Nanobody variants against a Selenomonas XRE-family regulator

The target was a DNA-binding transcriptional regulator from Selenomonas with an XRE-family helix-turn-helix domain.

Target sequence: MVNNIIGNFFMRRLPALRRERELTRKEIAKGVGVTLGKYDKWEAGKVLPKSEDIARLARFYELSVDAFLGLTAEESEAIHQRLLEDAEKLPPQARKLVLEAMQSESHH

Starting nanobody: QLQLVESGGGLVQAGGSMRLSCAASRNVRLPYGGWHRQAPGKQRELVAKIIGDVKGYADSVKGRFTISRDNTKNTVYLQMNSLKVEDTAVYYCAASTRFGPDVYWGQGTQVTVSS

A model of the two together, with the target as the first chain:
Amino acid sequence: MVNNIIGNFFMRRLPALRRERELTRKEIAKGVGVTLGKYDKWEAGKVLPKSEDIARLARFYELSVDAFLGLTAEESEAIHQRLLEDAEKLPPQARKLVLEAMQSESHH
Amino acid sequence: QLQLVESGGGLVQAGGSMRLSCAASRNVRLPYGGWHRQAPGKQRELVAKIIGDVKGYADSVKGRFTISRDNTKNTVYLQMNSLKVEDTAVYYCAASTRFGPDVYWGQGTQVTVSS
Repeated sequence: MVNNIIGNFFMRRLPALRRERELTRKEIAKGVGVTLGKYDKWEAGKVLPKSEDIARLARFYELSVDAFLGLTAEESEAIHQRLLEDAEKLPPQARKLVLEAMQSESHH
Repeated sequence: QLQLVESGGGLVQAGGSMRLSCAASRNVRLPYGGWHRQAPGKQRELVAKIIGDVKGYADSVKGRFTISRDNTKNTVYLQMNSLKVEDTAVYYCAASTRFGPDVYWGQGTQVTVSS
């Protein structure tokens, strides 16, 4: 039996993403590259997705990992602001590369 | 706020074709796209959906309608062929972005198929 807090999160999150996009469980399992049985266990809270499965789910939905995990826009912005502040401590060349990468991704 | 704008609707004769477009108000990719429709006196129903390589269609339009997207234009399309009078409805675009789980809705475009 998985942890109540974490298991309840996936039991709520996965069906919400699926239903809002009018997807079947079979369609998601195929798109993620897992068996339907494995996917169903995730939605039921019986088995937690591993880190690589979380990445595959986020990739399938074409969501950032933050958005897939349910961070609000404010929470995501706060994380980006911390990254910008940390980047200011880098040498100028490294800082430029980090800032350019962050700006490129924000336009998608 | 993200806004979705549908275009391409109008009047068409049965047997004809029409292409609907749904464009985002901002330059953002639309990973999920969907088309729904609502005929007078009926509930809104899913017509077509696209996410990644996955496409799905309502049985009533399968083989006649094709959903697609162009990520370079941030636009979702619905190609409607062999139109029937029963396809008459307001068509709504639905889409999401990569920065949030929410699905946004357009205001709709009227499609009228005359016999």

All structures and effects on binding described here were inferred by computation, and none was measured.

1. The first round tested R29H/V103A. In CDR1, Arg29 only grazed the target's Glu62, while Val103 in CDR3 packed against target residues Glu20 and Arg21. Predicted affinity decreased, and the starting design remained the incumbent. The variant could not be placed reliably on the target. Alanine may have given up useful packing, but the two mutations were not separated.

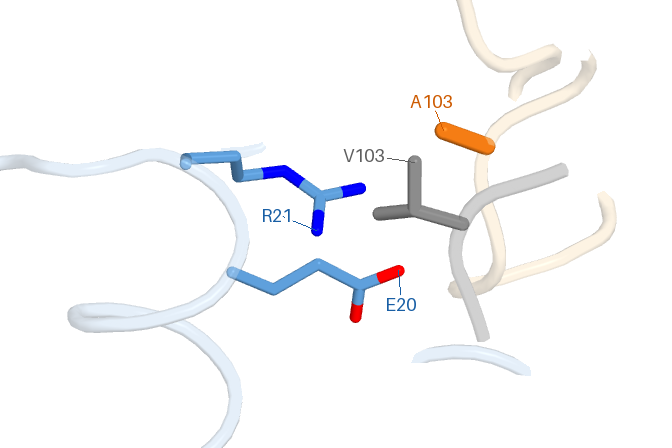
V103A beside Glu20 and Arg21, with the old side chain in gray, the new one in orange and target residues in blue. The close-ups each come from a single predicted structure, whose polar contacts are dashed; the text goes by what most predictions agree on, which may be fewer bonds.

2. F99I changed a CDR3 phenylalanine that made only glancing contact with the target's Ala67. The mutation was predicted to be tolerated, without gain, and was not kept. Isoleucine brushed target residues Ala67 and Glu105, suggesting that the aromatic ring had contributed little.

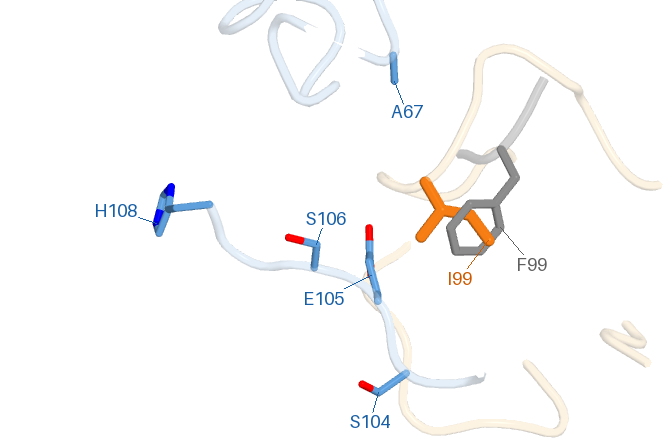
F99I with target residues Ala67, Glu105 and His108.

3. V103R put a long, positive side chain in place of the valine lying against the target's Glu20 and Arg21. Predicted affinity was essentially unchanged, so valine stayed. Arginine packed against Glu20, hydrogen-bonded to its backbone and formed salt bridges with it and target Glu22. The binder's Ile51 and Ser96 also gained contacts with Arg21. The cost of desolvating and ordering an arginine may have cancelled these additions.

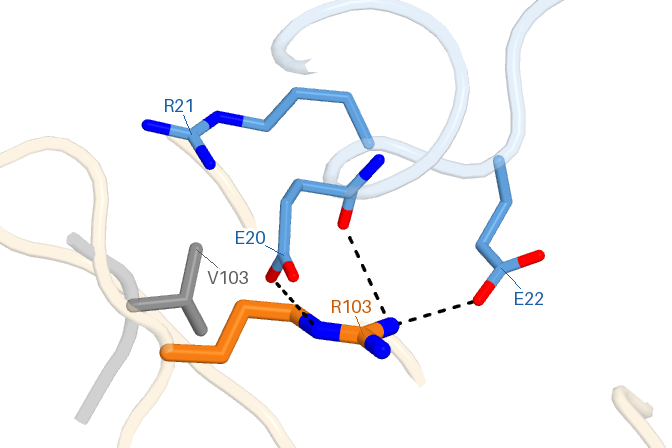
V103R with target residues Glu20, Arg21 and Glu22.

4. N27T/V103F altered Asn27 in CDR1, which had no stable target contact, and the same valine beside target Glu20 and Arg21. The pair underperformed in silico and was dropped. No dependable bound structure emerged. A rigid ring might fit poorly where flexible arginine had been accommodated, although N27T could also have been responsible.

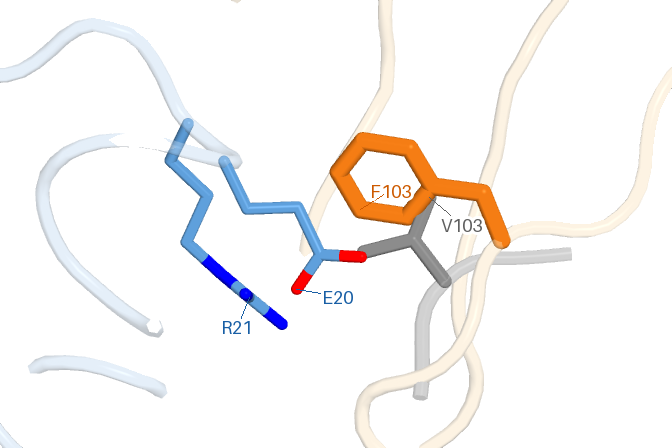
V103F with target residues Glu20 and Arg21.

5. G52S added a small polar side chain in CDR2, where glycine had just reached the target's Glu62. It was predicted to stabilize the complex, and this variant became the incumbent. Ser52 rested against target Phe60, and its backbone hydrogen-bonded to Glu62. Serine probably filled a small space while steadying the loop.

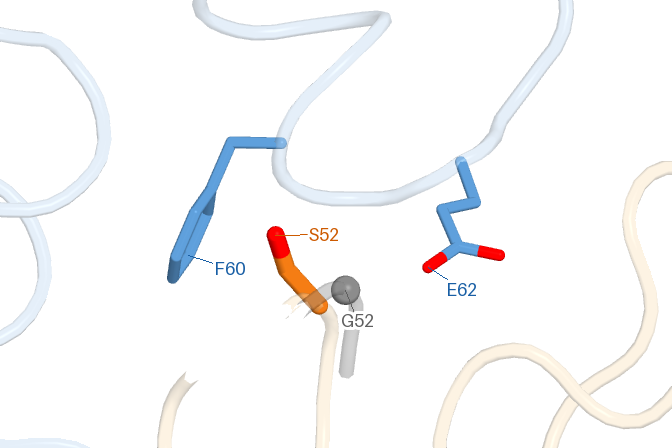
G52S with target residues Phe60 and Glu62.

6. R98W replaced the CDR3 arginine whose backbone hydrogen-bonded to that of the target's Ser64. Predicted affinity was lower, and Arg98 was retained. The binding mode became uncertain. Although a backbone bond needs no particular side chain, a bulky indole may have kept the two chains from approaching closely.

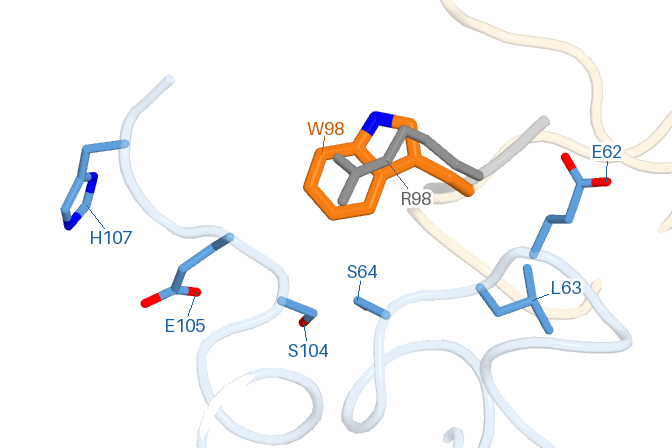
R98W with target residues Leu63, Ser64 and Glu105.

7. S52Y exchanged the serine contacting target Phe60 and Glu62 for a large aromatic residue. The mutation was predicted to be damaging and was discarded. With no trustworthy model of the complex, crowding at a site suited to serine was only a plausible explanation.

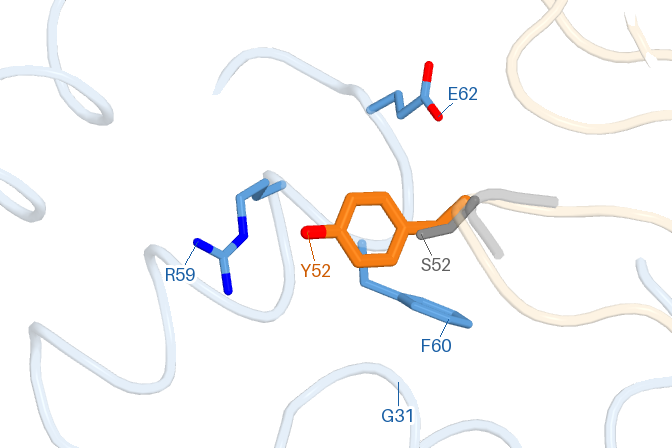
S52Y with the target's Gly31, Arg59, Phe60 and Glu62.

8. F99N put a polar amide in place of Phe99, which in the incumbent leaned on the target's His108. Predicted affinity held about level, and the incumbent stood. Asparagine merely skimmed target Ala67 and Glu105, so the packing against His108 appeared dispensable.

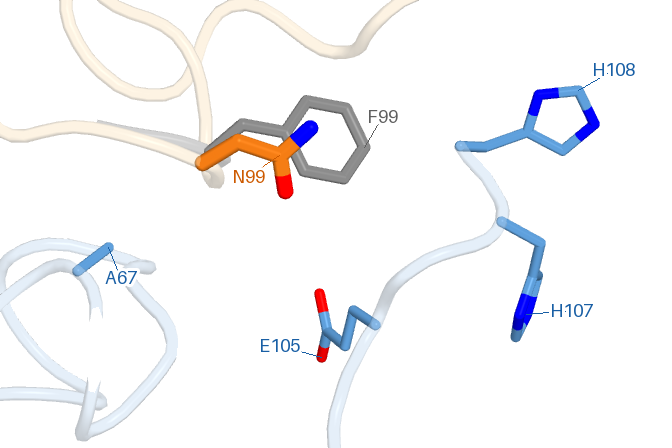
F99N with target residues Ala67, Glu105 and His108.

9. P31G/F99S changed Pro31 in CDR1, which packed against target Glu62, together with Phe99, which lay against target His108. Predicted affinity increased sharply, and both mutations were carried forward. Gly31 and Ser99 only grazed the target, at Glu62 and Ala67 respectively. In CDR2, however, Ile51 gained packing against target Phe60, and Ser52 gained a hydrogen bond to that residue's backbone. The smaller residues may have let CDR2 seat more closely, but neither mutation was tested alone.

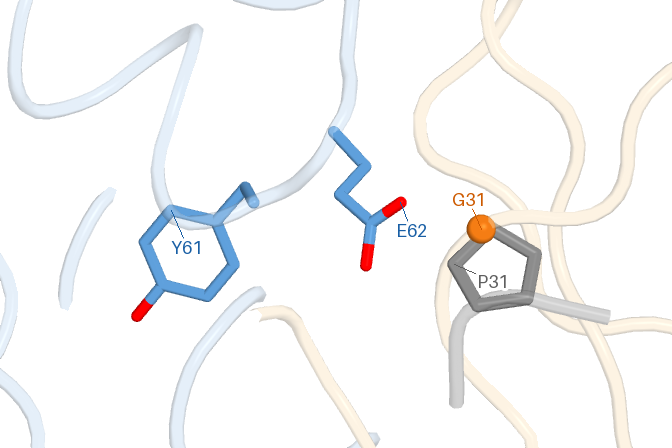
P31G with target residues Tyr61 and Glu62.

10. I51L moved the branch point of a CDR2 side chain nestled among the target's Leu23, Phe60 and Tyr61. It was predicted to be tolerated, with no advantage, and was not adopted. Leucine kept Phe60 and Tyr61 but traded Leu23 for target Glu62. This hydrophobic patch seemed to accept either isomer.

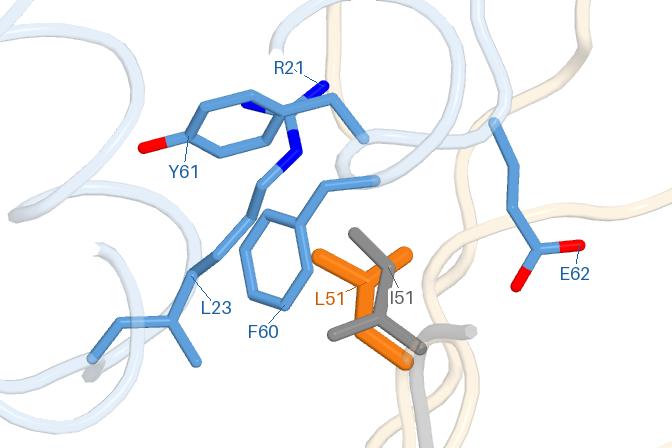
I51L with target residues Leu23, Phe60, Tyr61 and Glu62.

11. L30Y/P101L altered Leu30 in CDR1, in faint contact with target Glu62, and Pro101 in CDR3, which packed against target Arg13 and hydrogen-bonded through its backbone to target Arg21. The pair was predicted to destabilize the complex severely and was rejected. Tyr30 remained peripheral, while Leu101 kept the hydrogen bond but lost Arg13. The binder's Ser52 also lost its bond to the target's Phe60 backbone. Proline may have held CDR3 in shape, though the tyrosine could have shared the blame.

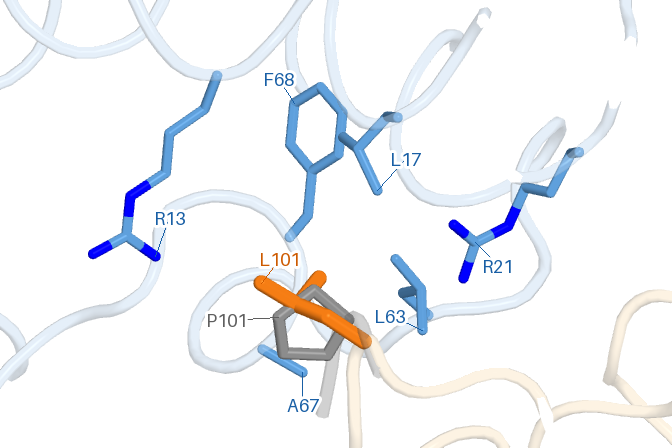
P101L with target residues Arg13, Leu17, Arg21 and Ala67.

12. S52E placed a carboxylate where serine hydrogen-bonded to the backbones of target Arg59 and Phe60, packed against Phe60 and bonded through its own backbone to target Glu62. Predicted affinity was far lower, so serine stayed. Glutamate formed a salt bridge with Arg59 and still engaged Glu62, but lost the bonds to the Arg59 and Phe60 backbones. The ion pair apparently could not replace a short hydrogen-bond donor, and the nearby charge of Glu62 may have added a penalty.

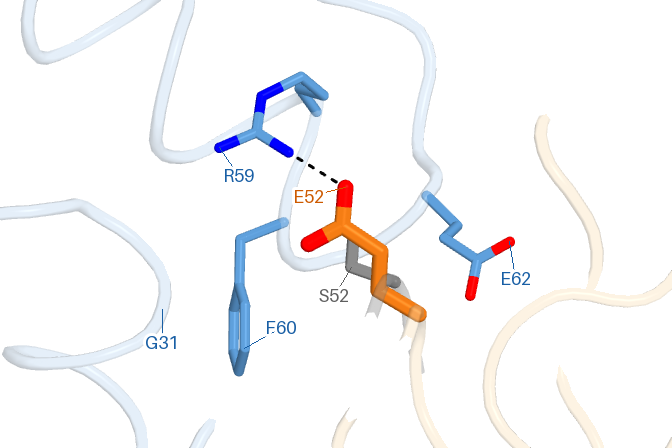
S52E with the target's Gly31, Arg59, Phe60 and Glu62.

13. S96N enlarged a CDR3 serine that scarcely reached the target's Arg21. This variant underperformed the incumbent in silico and was set aside. Asparagine came near target Arg21, Tyr61, Glu62 and Leu63 without engaging any firmly. It may have crowded the site or buried an amide without good partners.

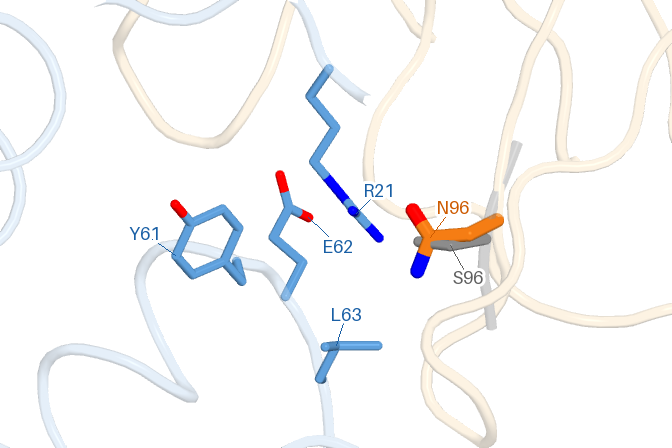
S96N with target residues Arg21, Tyr61, Glu62 and Leu63.

14. V103D introduced an acid where valine rested on the target's Glu20 and Arg21. Predicted affinity decreased steeply, and the incumbent held. Aspartate formed a salt bridge with Arg21 but sat close to the like charge of Glu20. Elsewhere in the binder, Ser96 gained a hydrogen bond to Arg21, and Lys49 lost its salt bridge with target Glu27. Since arginine had been tolerated here, charge repulsion was a likely cause.

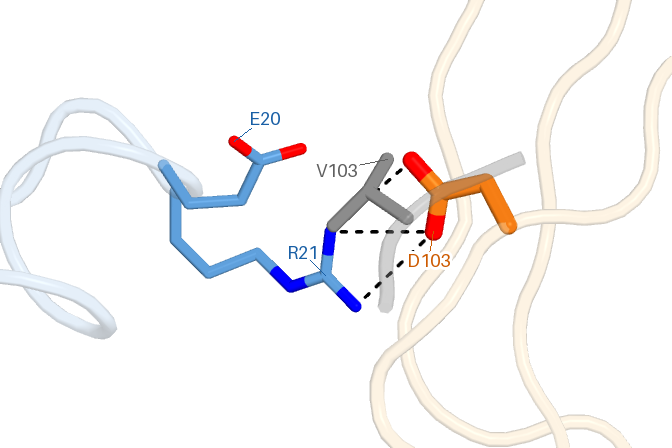
V103D with target residues Glu20 and Arg21.

15. V54A trimmed a CDR2 valine that packed against the target's Glu27 and Phe60. The mutation was predicted to destabilize the complex and was not kept. Alanine made no lasting contact, the binder's Lys49 lost its packing against target Glu22, and Ser52 lost its bond to the Phe60 backbone. Valine probably supported its neighbors as well as supplying surface of its own.

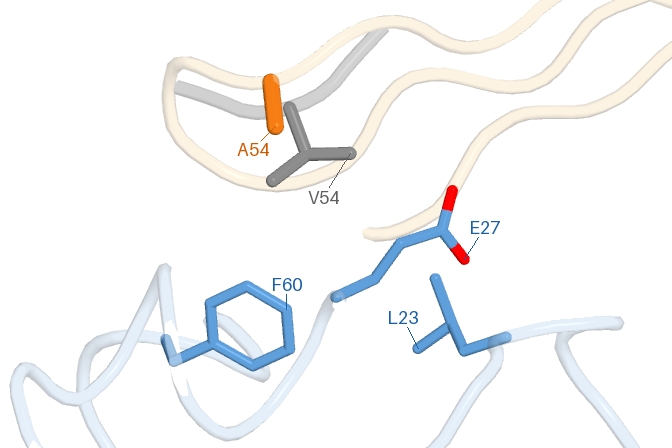
V54A with target residues Leu23, Glu27 and Phe60.

16. G100S gave a side chain to a CDR3 glycine lightly touching target Leu63 and Ala67. It was predicted to be advantageous, making this variant the incumbent. Serine touched the same residues just as lightly, but the adjacent Pro101 now packed against Ala67, while the binder's Lys49 lost its packing against target Glu22. Serine's own contacts did not explain the gain, which may have come from a more restrained loop.

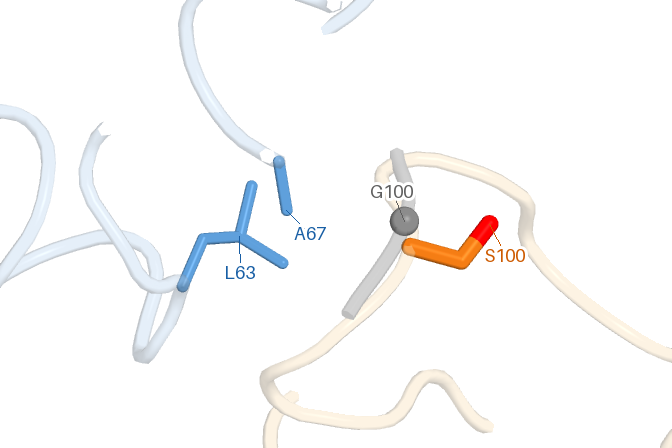
G100S with target residues Leu63 and Ala67.

17. Y32Q substituted glutamine for the CDR1 tyrosine lying against the target's Arg21. The change was predicted to be highly damaging, and tyrosine was retained. Glutamine still packed against Arg21, but the binder's Val103 no longer did. The broad aromatic face may have held that arginine in a way a flexible amide could not.

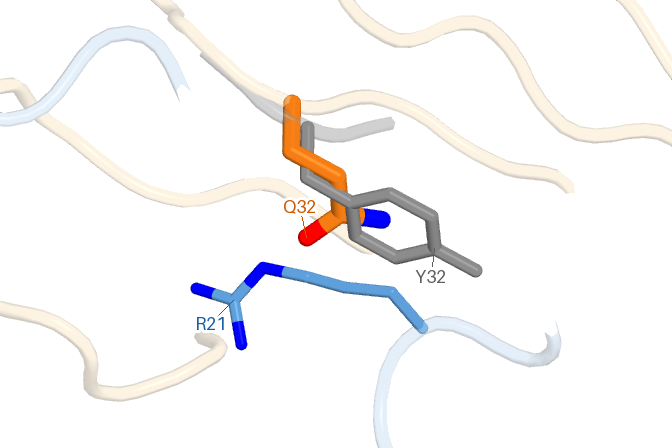
Y32Q with target residue Arg21.

18. S96Y placed an aromatic ring where serine had only brushed target Arg21. The variant underperformed in silico by a wide margin and was dropped. Tyr96 packed against the target's Arg21, Tyr61 and Leu63 and hydrogen-bonded to Arg21 and the Tyr61 backbone, yet the binder's Val103 lost its packing against Arg21. As with asparagine, extra bulk probably disturbed the fit by more than the new contacts repaid.

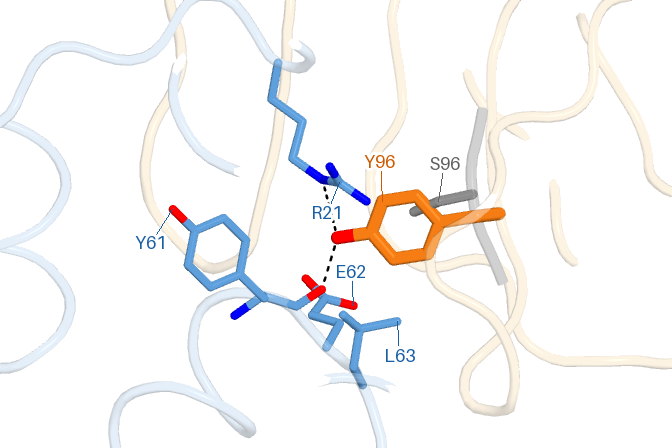
S96Y with target residues Arg21, Tyr61, Glu62 and Leu63.

19. I51L was tried again, now alongside Ser100, with isoleucine still against target Leu23, Phe60 and Tyr61. Predicted affinity was about the same, and isoleucine stayed. Leucine again swapped Leu23 for target Glu62, suggesting that the CDR3 mutation had not altered this patch's preferences.

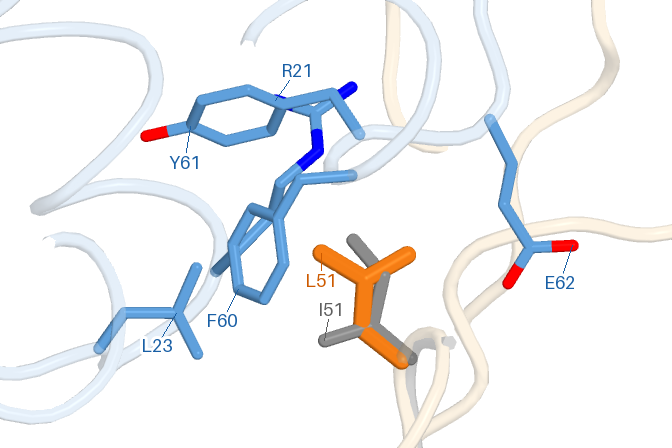
I51L in the Ser100 background, with target residues Leu23, Phe60, Tyr61 and Glu62.

The best design overall was the incumbent from round 16, carrying P31G/G52S/F99S/G100S. Its predicted affinity was far higher than that of the starting nanobody, and its interface was modelled with confidence.

Final nanobody: QLQLVESGGGLVQAGGSMRLSCAASRNVRLGYGGWHRQAPGKQRELVAKIISDVKGYADSVKGRFTISRDNTKNTVYLQMNSLKVEDTAVYYCAASTRSSPDVYWGQGTQVTVSS

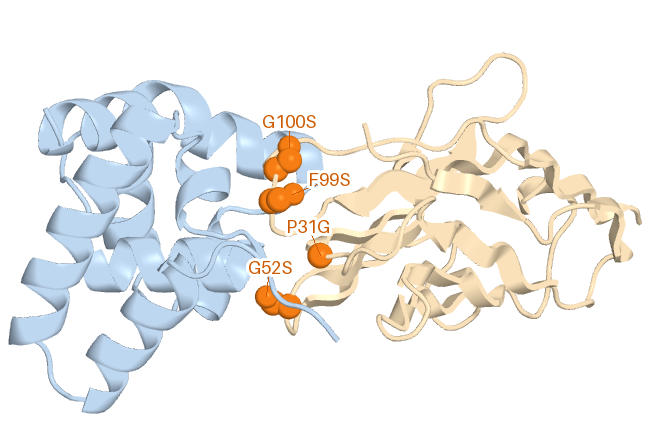
The whole final complex, with the target in pale blue, the binder in pale orange and the side chains that differ from the start as orange spheres.

The predictions favored a closely fitted CDR2 around the target's Leu23, Phe60 and Tyr61. That meant isoleucine or leucine at binder position 51, valine at 54, and at 52 a small serine able to bond to the backbone of target Arg59 and Phe60. Against the target's Glu20 and Arg21, they favored an aromatic Tyr32 and valine or arginine at 103. In CDR3 they preferred Arg98, paired backbone to backbone with target Ser64, and serines at 96 and 100, with Pro101 probably worth keeping. Position 99 was permissive, and Gly31 with Ser99 was favored as a pair. The binder's Lys49 and Arg69 formed salt bridges with target Glu27 and Glu62 respectively, and its Leu46 packed against target Glu22, but none of these was varied.

The predictions disfavored larger residues at binder positions 52 and 96, acids at 52 and 103, tryptophan at 98, alanine at 54 and glutamine at 32. Added contacts were a poor guide by themselves, since every predicted gain came with small residues that seemed to improve the surrounding fit.